Researcher: The target is a Bacteroides diguanylate cyclase, possibly just one domain of it: MYRDLFMTEDEELKARIEAAKKDLSFFSLYWDDIQNTDWISNEELEEGINDCLDDLNDAQDKLNENGSPP

The starting nanobody, numbered sequentially along its chain, is: QVQLQESGGGLVQAGDSLRLSCTTSGSLSSFFMVGWFRQAPGEEREFGASINDGGGTLYADSVKGRFTISRDNAKNTVYLQMNSLKAEDTAVYYCAALSRRRRGFGLLYDYWGQGTQVTVSS

This is the structural model for those sequences.
Amino acid sequence: MYRDLFMTEDEELKARIEAAKKDLSFFSLYWDDIQNTDWISNEELEEGINDCLDDLNDAQDKLNENGSPP
Amino acid sequence: QVQLQESGGGLVQAGDSLRLSCTTSGSLSSFFMVGWFRQAPGEEREFGASINDGGGTLYADSVKGRFTISRDNAKNTVYLQMNSLKAEDTAVYYCAALSRRRRGFGLLYDYWGQGTQVTVSS
């Protein structure tokens, strides 16, 4: 089995947190460029950031309910 | 079934130019974003360039001024023109696309091609 083939719920939650952190890091790294191009609007950037923060908060809340340390 | 097919990779010398193509099986205009990423051996995949459905672009600092992303909706193709190639540009180049149906963007692309190898010898 299979532990290597299946993630626990907590492992999946931690992976979601890391994915959201990578997206936030991308927005941070390219912040000035995004502001100076027409790649996405400020509204789309704000929505993307809020989606990432919601994912982080939801996954962290679930980990806390499971008793997992941060 | 959305499929992305990269082509145009190969072996070139430092200072050469190369143009990569990414052809979509569906209408290119249905994607919010199409981008190019690259992965060198033993490294994480990194962002290269992206173009939105209105033609706006974003480039990684490492390729600004040397690479140009463009699109041709009639051919359902996105291009990456790579000029002044360096040994450090050696990588597998992946095309990726983000559907307009999702509000996410950044590194969370829905569809990925198989990649095309670019090797730049010094």

Modeller: Every structure and binding outcome here is computed by a model rather than measured.

Researcher: Asn52, in the binder's CDR2, rests against target Trp39 and hydrogen-bonds to the backbone of Asp38 and Trp39. Real talk, is Asn52Gln bad news for binding?

Modeller: No, the prediction is neutral, so the starting design remains the current lead. The longer glutamine gives up those contacts and hydrogen-bonds to target Glu44, which may offset the loss.

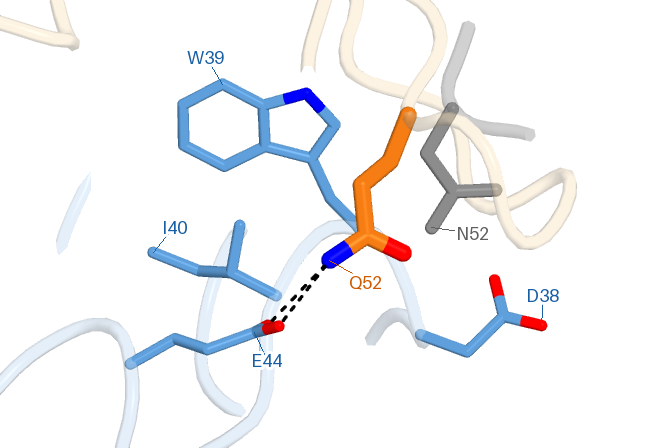
Asn52Gln, with the old side chain in gray, the new one in orange, and target Asp38, Trp39, Ile40 and Glu44 in blue. These views use one predicted model apiece and draw its polar contacts as dashes; a bond that most other predictions lack is treated as absent in the text.

Researcher: Gly106 in CDR3 only grazes target Asp23 and Phe26. How does Gly106Ser change affinity for the target?

Modeller: It is predicted to stay about the same, so glycine remains. Serine hydrogen-bonds to target Asp23 and binder Leu107 reaches target Trp39, but binder Leu108 leaves Asp23. These changes may cancel out.

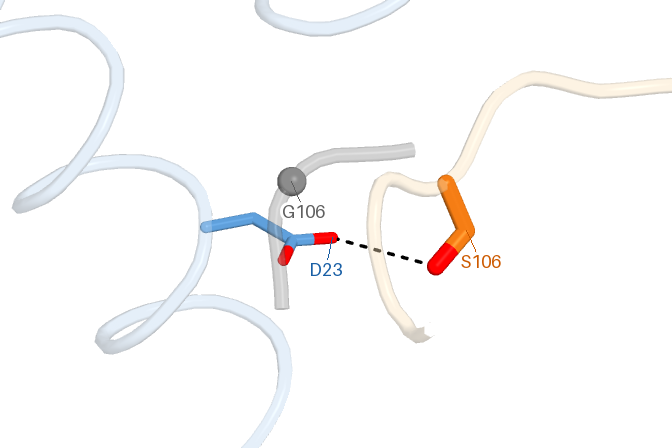
Gly106Ser beside target Asp23, with the old binder laid onto the new pose.

Researcher: Ser50 in CDR2 sits against target Trp39 and hydrogen-bonds to it. Would Ser50Trp make the binder better?

Modeller: Probably not; it looks far worse in the prediction and is dropped. No reliable bound arrangement emerges. A bulky indole likely cannot fit where the small hydroxyl meets Trp39.

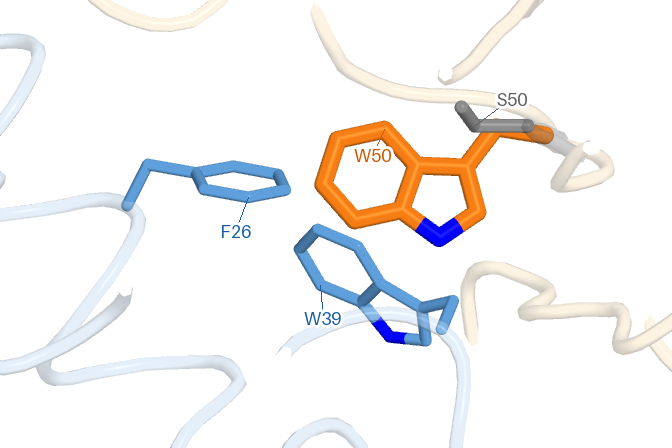
Ser50Trp with target Phe26 and Trp39.

Researcher: Phe105 in CDR3 lies against target Phe27, Ile40, Glu44 and Gly48. Is Phe105Leu bad news for binding?

Modeller: No, predicted binding hardly moves, and the current lead stands. Leucine keeps only the contacts with target Ile40 and Glu44, suggesting that a smaller hydrophobic side chain suffices here.

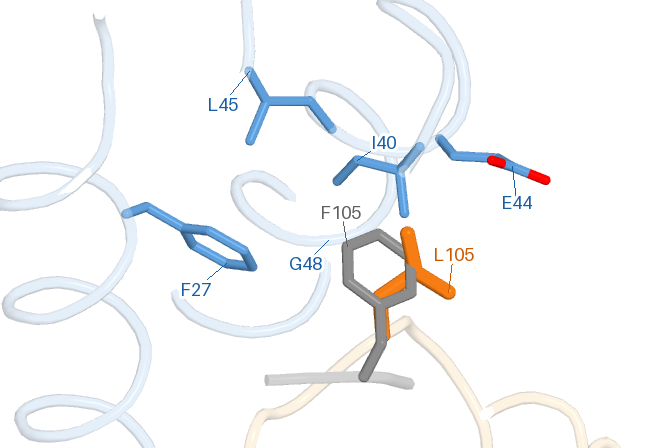
Phe105Leu among target Phe27, Ile40, Glu44, Leu45 and Gly48.

Researcher: Leu108 in CDR3 leans on target Asp23. How does Leu108Arg change affinity?

Modeller: It is predicted to rise, and this design becomes the current lead. Arginine lies against target Ala19 and Asp23 and forms salt bridges with Asp23 and Asp55. The binder's framework Glu44 also pairs with target Lys22. A long, positive side chain probably suits this acidic patch better than a hydrocarbon does.

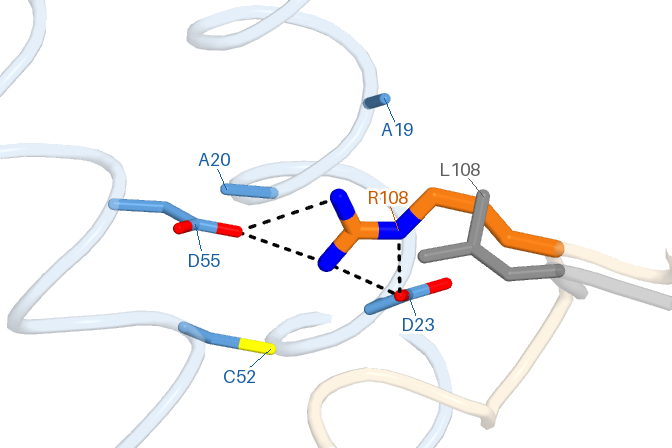
Leu108Arg with target Ala19, Asp23 and Asp55.

Researcher: Leu58 in CDR2 nestles among target Phe26, Tyr30, Asp33, Ile34 and Trp39. Would Leu58Ala make the binder better?

Modeller: Probably not; predicted binding is far worse, so leucine stays. The model cannot place this binder with confidence. Alanine's methyl group probably leaves that largely hydrophobic pocket unfilled.

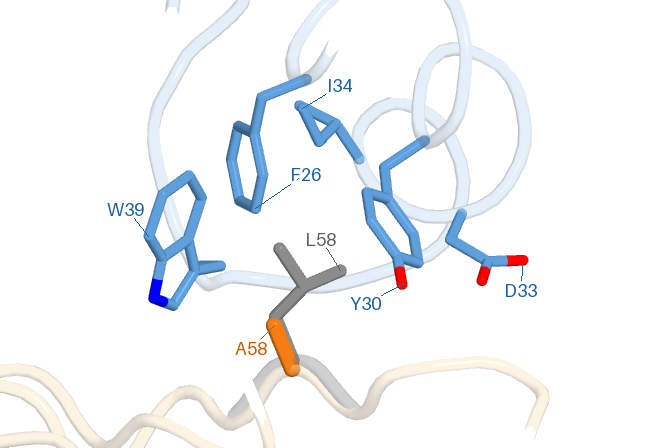
Leu58Ala laid onto the earlier pose, with target Phe26, Tyr30, Asp33, Ile34 and Trp39.

Researcher: Near Leu58 and its pocket, CDR2's Gly56 skims target Asp38 and Trp39. Real talk, are Gly56Ala and Leu58Glu together bad news?

Modeller: Yes, predicted binding suffers badly, and neither is kept. There is no dependable complex to inspect. Burying a negative charge among hydrophobic residues, near target Asp33, is a plausible cause, though Gly56Ala could contribute.

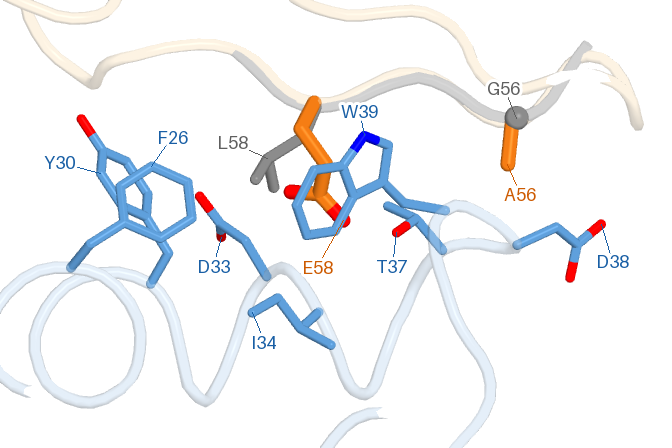
Gly56Ala and Leu58Glu laid onto the earlier pose, with target Phe26, Tyr30, Asp33, Ile34, Asp38 and Trp39.

Researcher: Thr57 in CDR2 just brushes target Thr37 and Trp39. How does Thr57Trp change affinity?

Modeller: It probably leaves it unchanged, according to the model, so threonine stays. Tryptophan rests on target Thr37 and gains a backbone hydrogen bond to it, but these contacts may be too peripheral to matter.

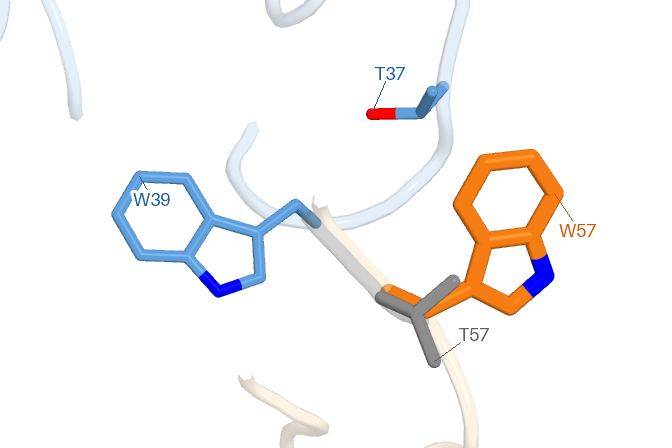
Thr57Trp beside target Thr37 and Trp39.

Researcher: Tyr109 in CDR3 makes only glancing contact with target Trp39. Would Tyr109Arg make the binder better?

Modeller: Probably not; the prediction looks unchanged, and tyrosine remains. Arginine finds no steady partner on the target. Binder Asn52 loses its bond to the target's Asp38 backbone, and binder Leu58 loses target Tyr30, apparently at little cost.

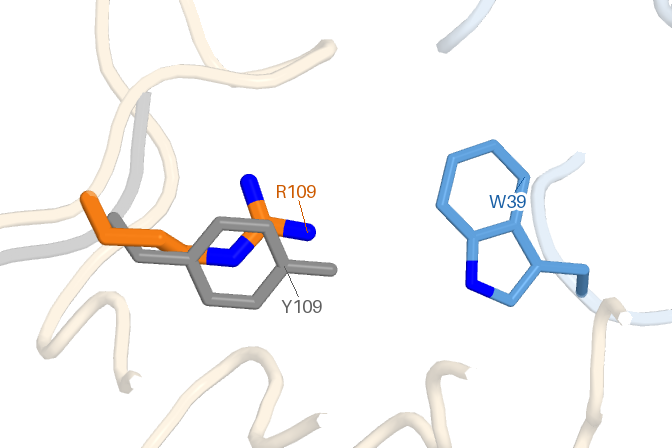
Tyr109Arg with target Trp39.

Researcher: Binder Thr57 still brushes target Thr37 and Trp39, while CDR3's Gly104 grazes target Asp23 and Cys52. Are Thr57Ser and Gly104Leu together bad news for binding?

Modeller: No, good news: predicted binding rises, and both swaps enter the current lead. Ser57 keeps the same faint contacts, while Leu104 settles against target Ile40. Binder Phe105 shifts from Ile40 to target Asp51 and Cys52, and framework Asp61 gains a backbone hydrogen bond to target Tyr30. Binder Arg108 loses its packing against target Asp23 but keeps the salt bridge. Repacking of CDR3 may explain the gain, though neither swap is isolated.

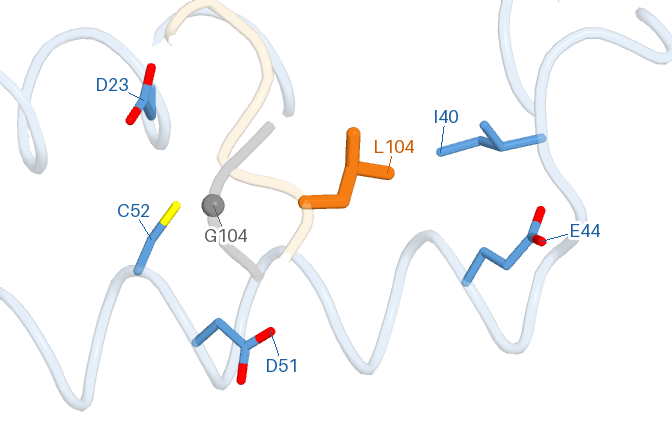
Gly104Leu with target Asp23, Ile40, Glu44, Asp51 and Cys52.

Researcher: Binder Leu104 now touches target Ile40, and binder Arg108 engages target Ala19, Asp23 and Asp55. How does reverting both, with Leu104Gly and Arg108Leu, change affinity?

Modeller: It is expected to fall, so the current lead holds. Gly104 hardly reaches the target, and Leu108 keeps only Ala19. Binder Glu44 loses target Lys22, and binder Asp61 loses its bond to target Tyr30. In CDR3, Phe105 trades target Asp51 for Phe27 and Ile40, while Arg103 pairs with target Asp55. That seems too little to replace the lost packing and salt bridges.

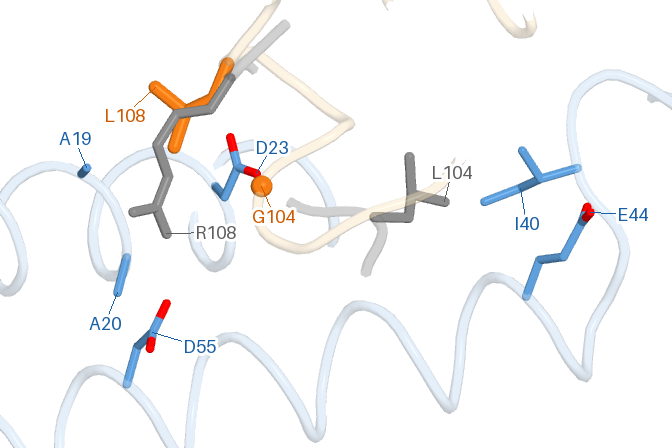
Leu104Gly and Arg108Leu with target Ala19, Asp23, Ile40 and Asp55.

Researcher: Binder Ser57 scarcely meets target Thr37 and Trp39. Would Ser57Tyr make the binder better?

Modeller: Probably not; modelled binding looks unchanged, so serine stays. Tyrosine gains a backbone hydrogen bond to target Thr37, as tryptophan does, again suggesting that this contact adds little.

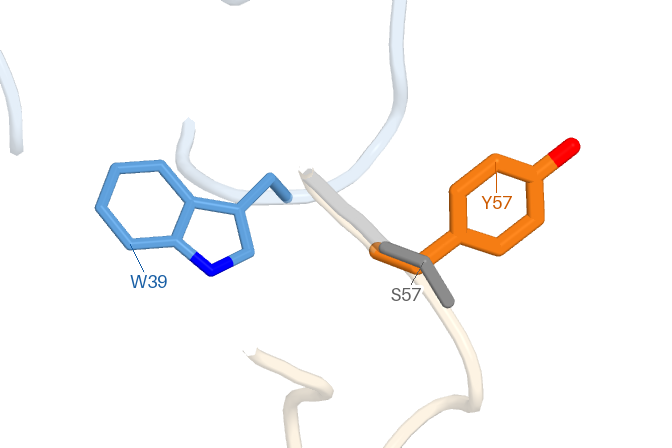
Ser57Tyr near target Trp39.

Researcher: Met33 in CDR1 touches target Trp39, and binder Leu58 sits among target Phe26, Tyr30, Asp33, Ile34 and Trp39. Real talk, are Met33Leu and Leu58Phe bad news?

Modeller: No, good news: predicted binding improves, and the current lead takes both. Leu33 still meets Trp39, while Phe58 keeps leucine's partners and adds target Thr37. In the framework, Asp61 now rests against target Tyr30 and Phe47 leaves it. The larger ring may fill this aromatic pocket more fully, but the credit belongs to the pair.

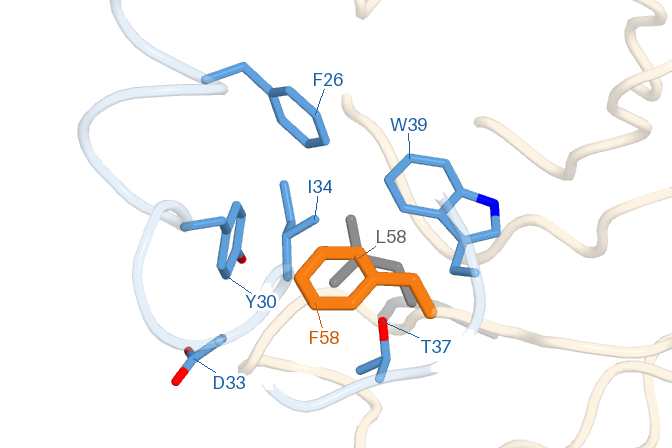
Leu58Phe among target Phe26, Tyr30, Asp33, Ile34, Thr37 and Trp39.

Researcher: Phe32 in CDR1 lies against target Ile40 and Glu44, and binder Gly106 skims target Asp23, Phe26 and Phe27. How do Phe32Tyr and Gly106Ser change affinity?

Modeller: They are predicted to lower it, and both are dropped. Tyr32 keeps target Glu44 and hydrogen-bonds to it, but loses Ile40. Ser106 bonds to target Asp23, and binder Phe47 reaches target Trp39. The new hydroxyls may not repay the cost of shedding water and losing hydrophobic contact. Gly106Ser alone is neutral in the starting design, which casts suspicion on Phe32Tyr, although the background now differs.

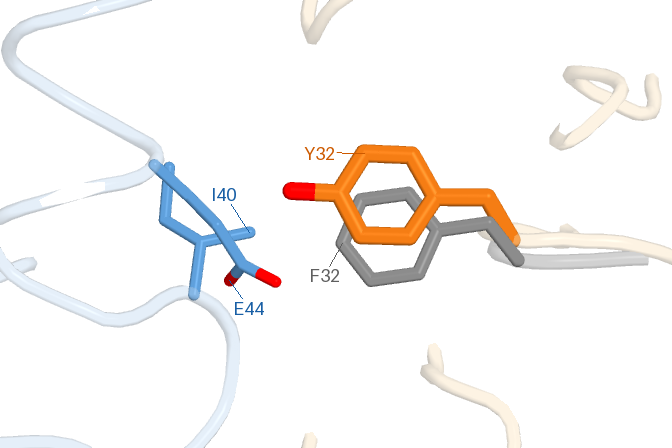
Phe32Tyr beside target Ile40 and Glu44.

Researcher: Binder Tyr109 still only grazes target Trp39. Would Tyr109Lys make the binder better?

Modeller: Probably not; the prediction is far worse, so tyrosine stays. No trustworthy placement on the target emerges. The contacts do not explain this, and positive charge alone is a poor explanation, since arginine is tolerated here in an earlier design.

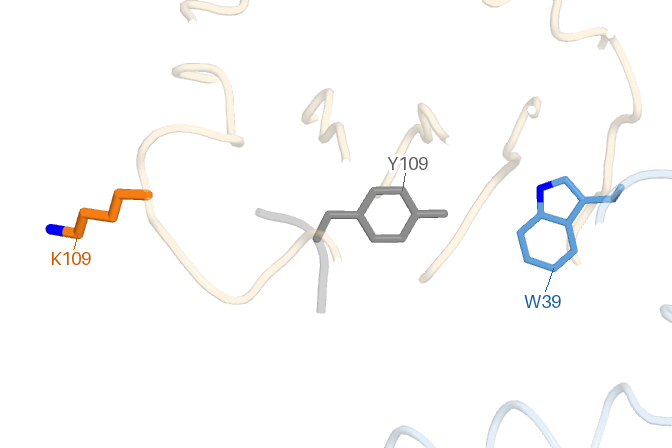
Tyr109Lys laid onto the earlier pose, with target Trp39.

Researcher: Binder Ser50 still touches and hydrogen-bonds to target Trp39. Is Ser50Asn bad news for binding?

Modeller: Yes, computed binding suffers greatly, and serine is retained. Asparagine keeps both interactions with Trp39, yet binder Phe32 loses target Glu44 and binder Asp61 no longer rests against target Tyr30. Even modest extra bulk may shift the binder, though these contacts do not fully explain so large a drop.

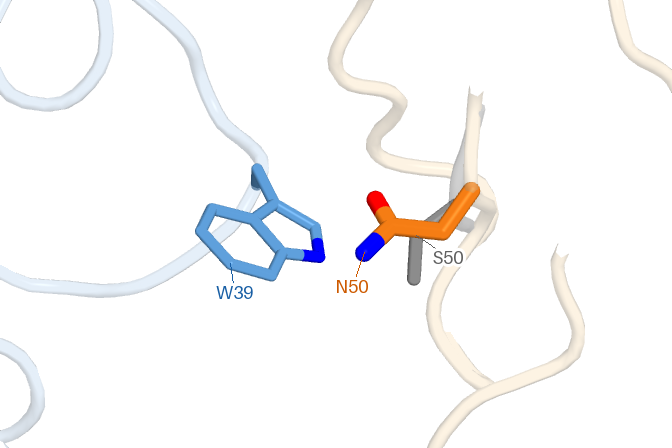
Ser50Asn beside target Trp39.

Researcher: Leu107 in CDR3 lies against target Lys22 and Phe26, with a backbone hydrogen bond to Asp23. Binder Arg108 touches target Ala19 and pairs with Asp23 and Asp55. How do Leu107Met and Arg108Pro change affinity?

Modeller: They are predicted to lower it sharply, so neither is kept. Both new residues merely brush target Asp23. Binder Asp61 also loses target Tyr30, and binder Phe105 loses target Asp51. Proline removes the positive charge and may distort the loop, but methionine's share cannot be separated.

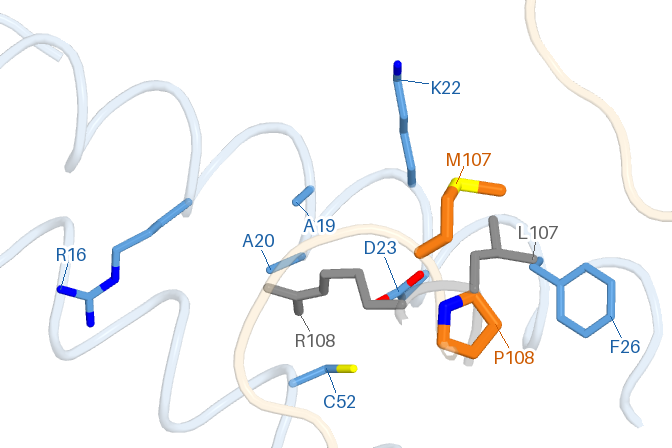
Leu107Met and Arg108Pro with target Ala19, Lys22, Asp23 and Phe26.

Researcher: Which design comes out best overall?

Modeller: The one carrying Met33Leu, Thr57Ser, Leu58Phe, Gly104Leu and Leu108Arg. It has a confidently modelled interface and is predicted to be far better than the start: QVQLQESGGGLVQAGDSLRLSCTTSGSLSSFFLVGWFRQAPGEEREFGASINDGGGSFYADSVKGRFTISRDNAKNTVYLQMNSLKAEDTAVYYCAALSRRRRLFGLRYDYWGQGTQVTVSS

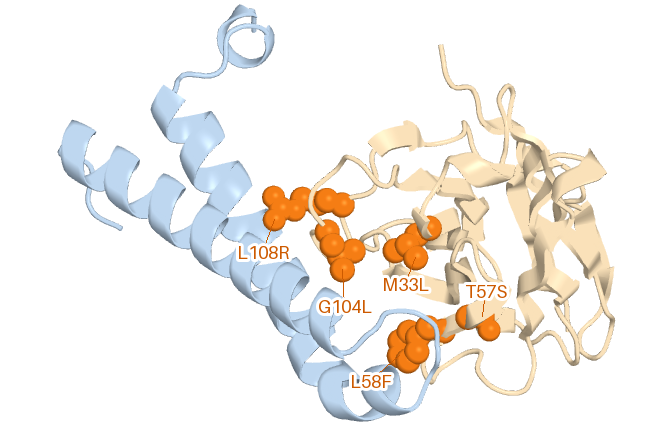
The whole final complex, with the target in pale blue, the binder in pale orange and the side chains that differ from the start as orange spheres.

Researcher: What does this target want from a binder?

Modeller: The predictions favor a large hydrophobic side chain at binder position 58, filling the pocket around target Phe26, Tyr30, Ile34 and Trp39. They also favor a small serine at 50 against Trp39, with binder Leu33 and Asn52 alongside, and Phe32 against target Ile40 and Glu44.

In CDR3, they favor arginine at 108 for target Asp23 and Asp55, next to Leu107, which meets target Lys22, Asp23 and Phe26. Hydrophobic residues suit 104 and 105: in the final complex, Leu104 lies against target Gly48, and Phe105 against target Asp51, Cys52 and Asp55.

They argue against enlarging binder Ser50, shrinking 58 to alanine or putting lysine at 109. Glutamate at 58, proline at 108 and tyrosine at 32 also look risky, though each appears only in a paired swap. Extra hydrogen bonds from 57 or 106 bring no predicted gain on their own, so filling the hydrophobic pocket and matching the acidic patch appear to matter more.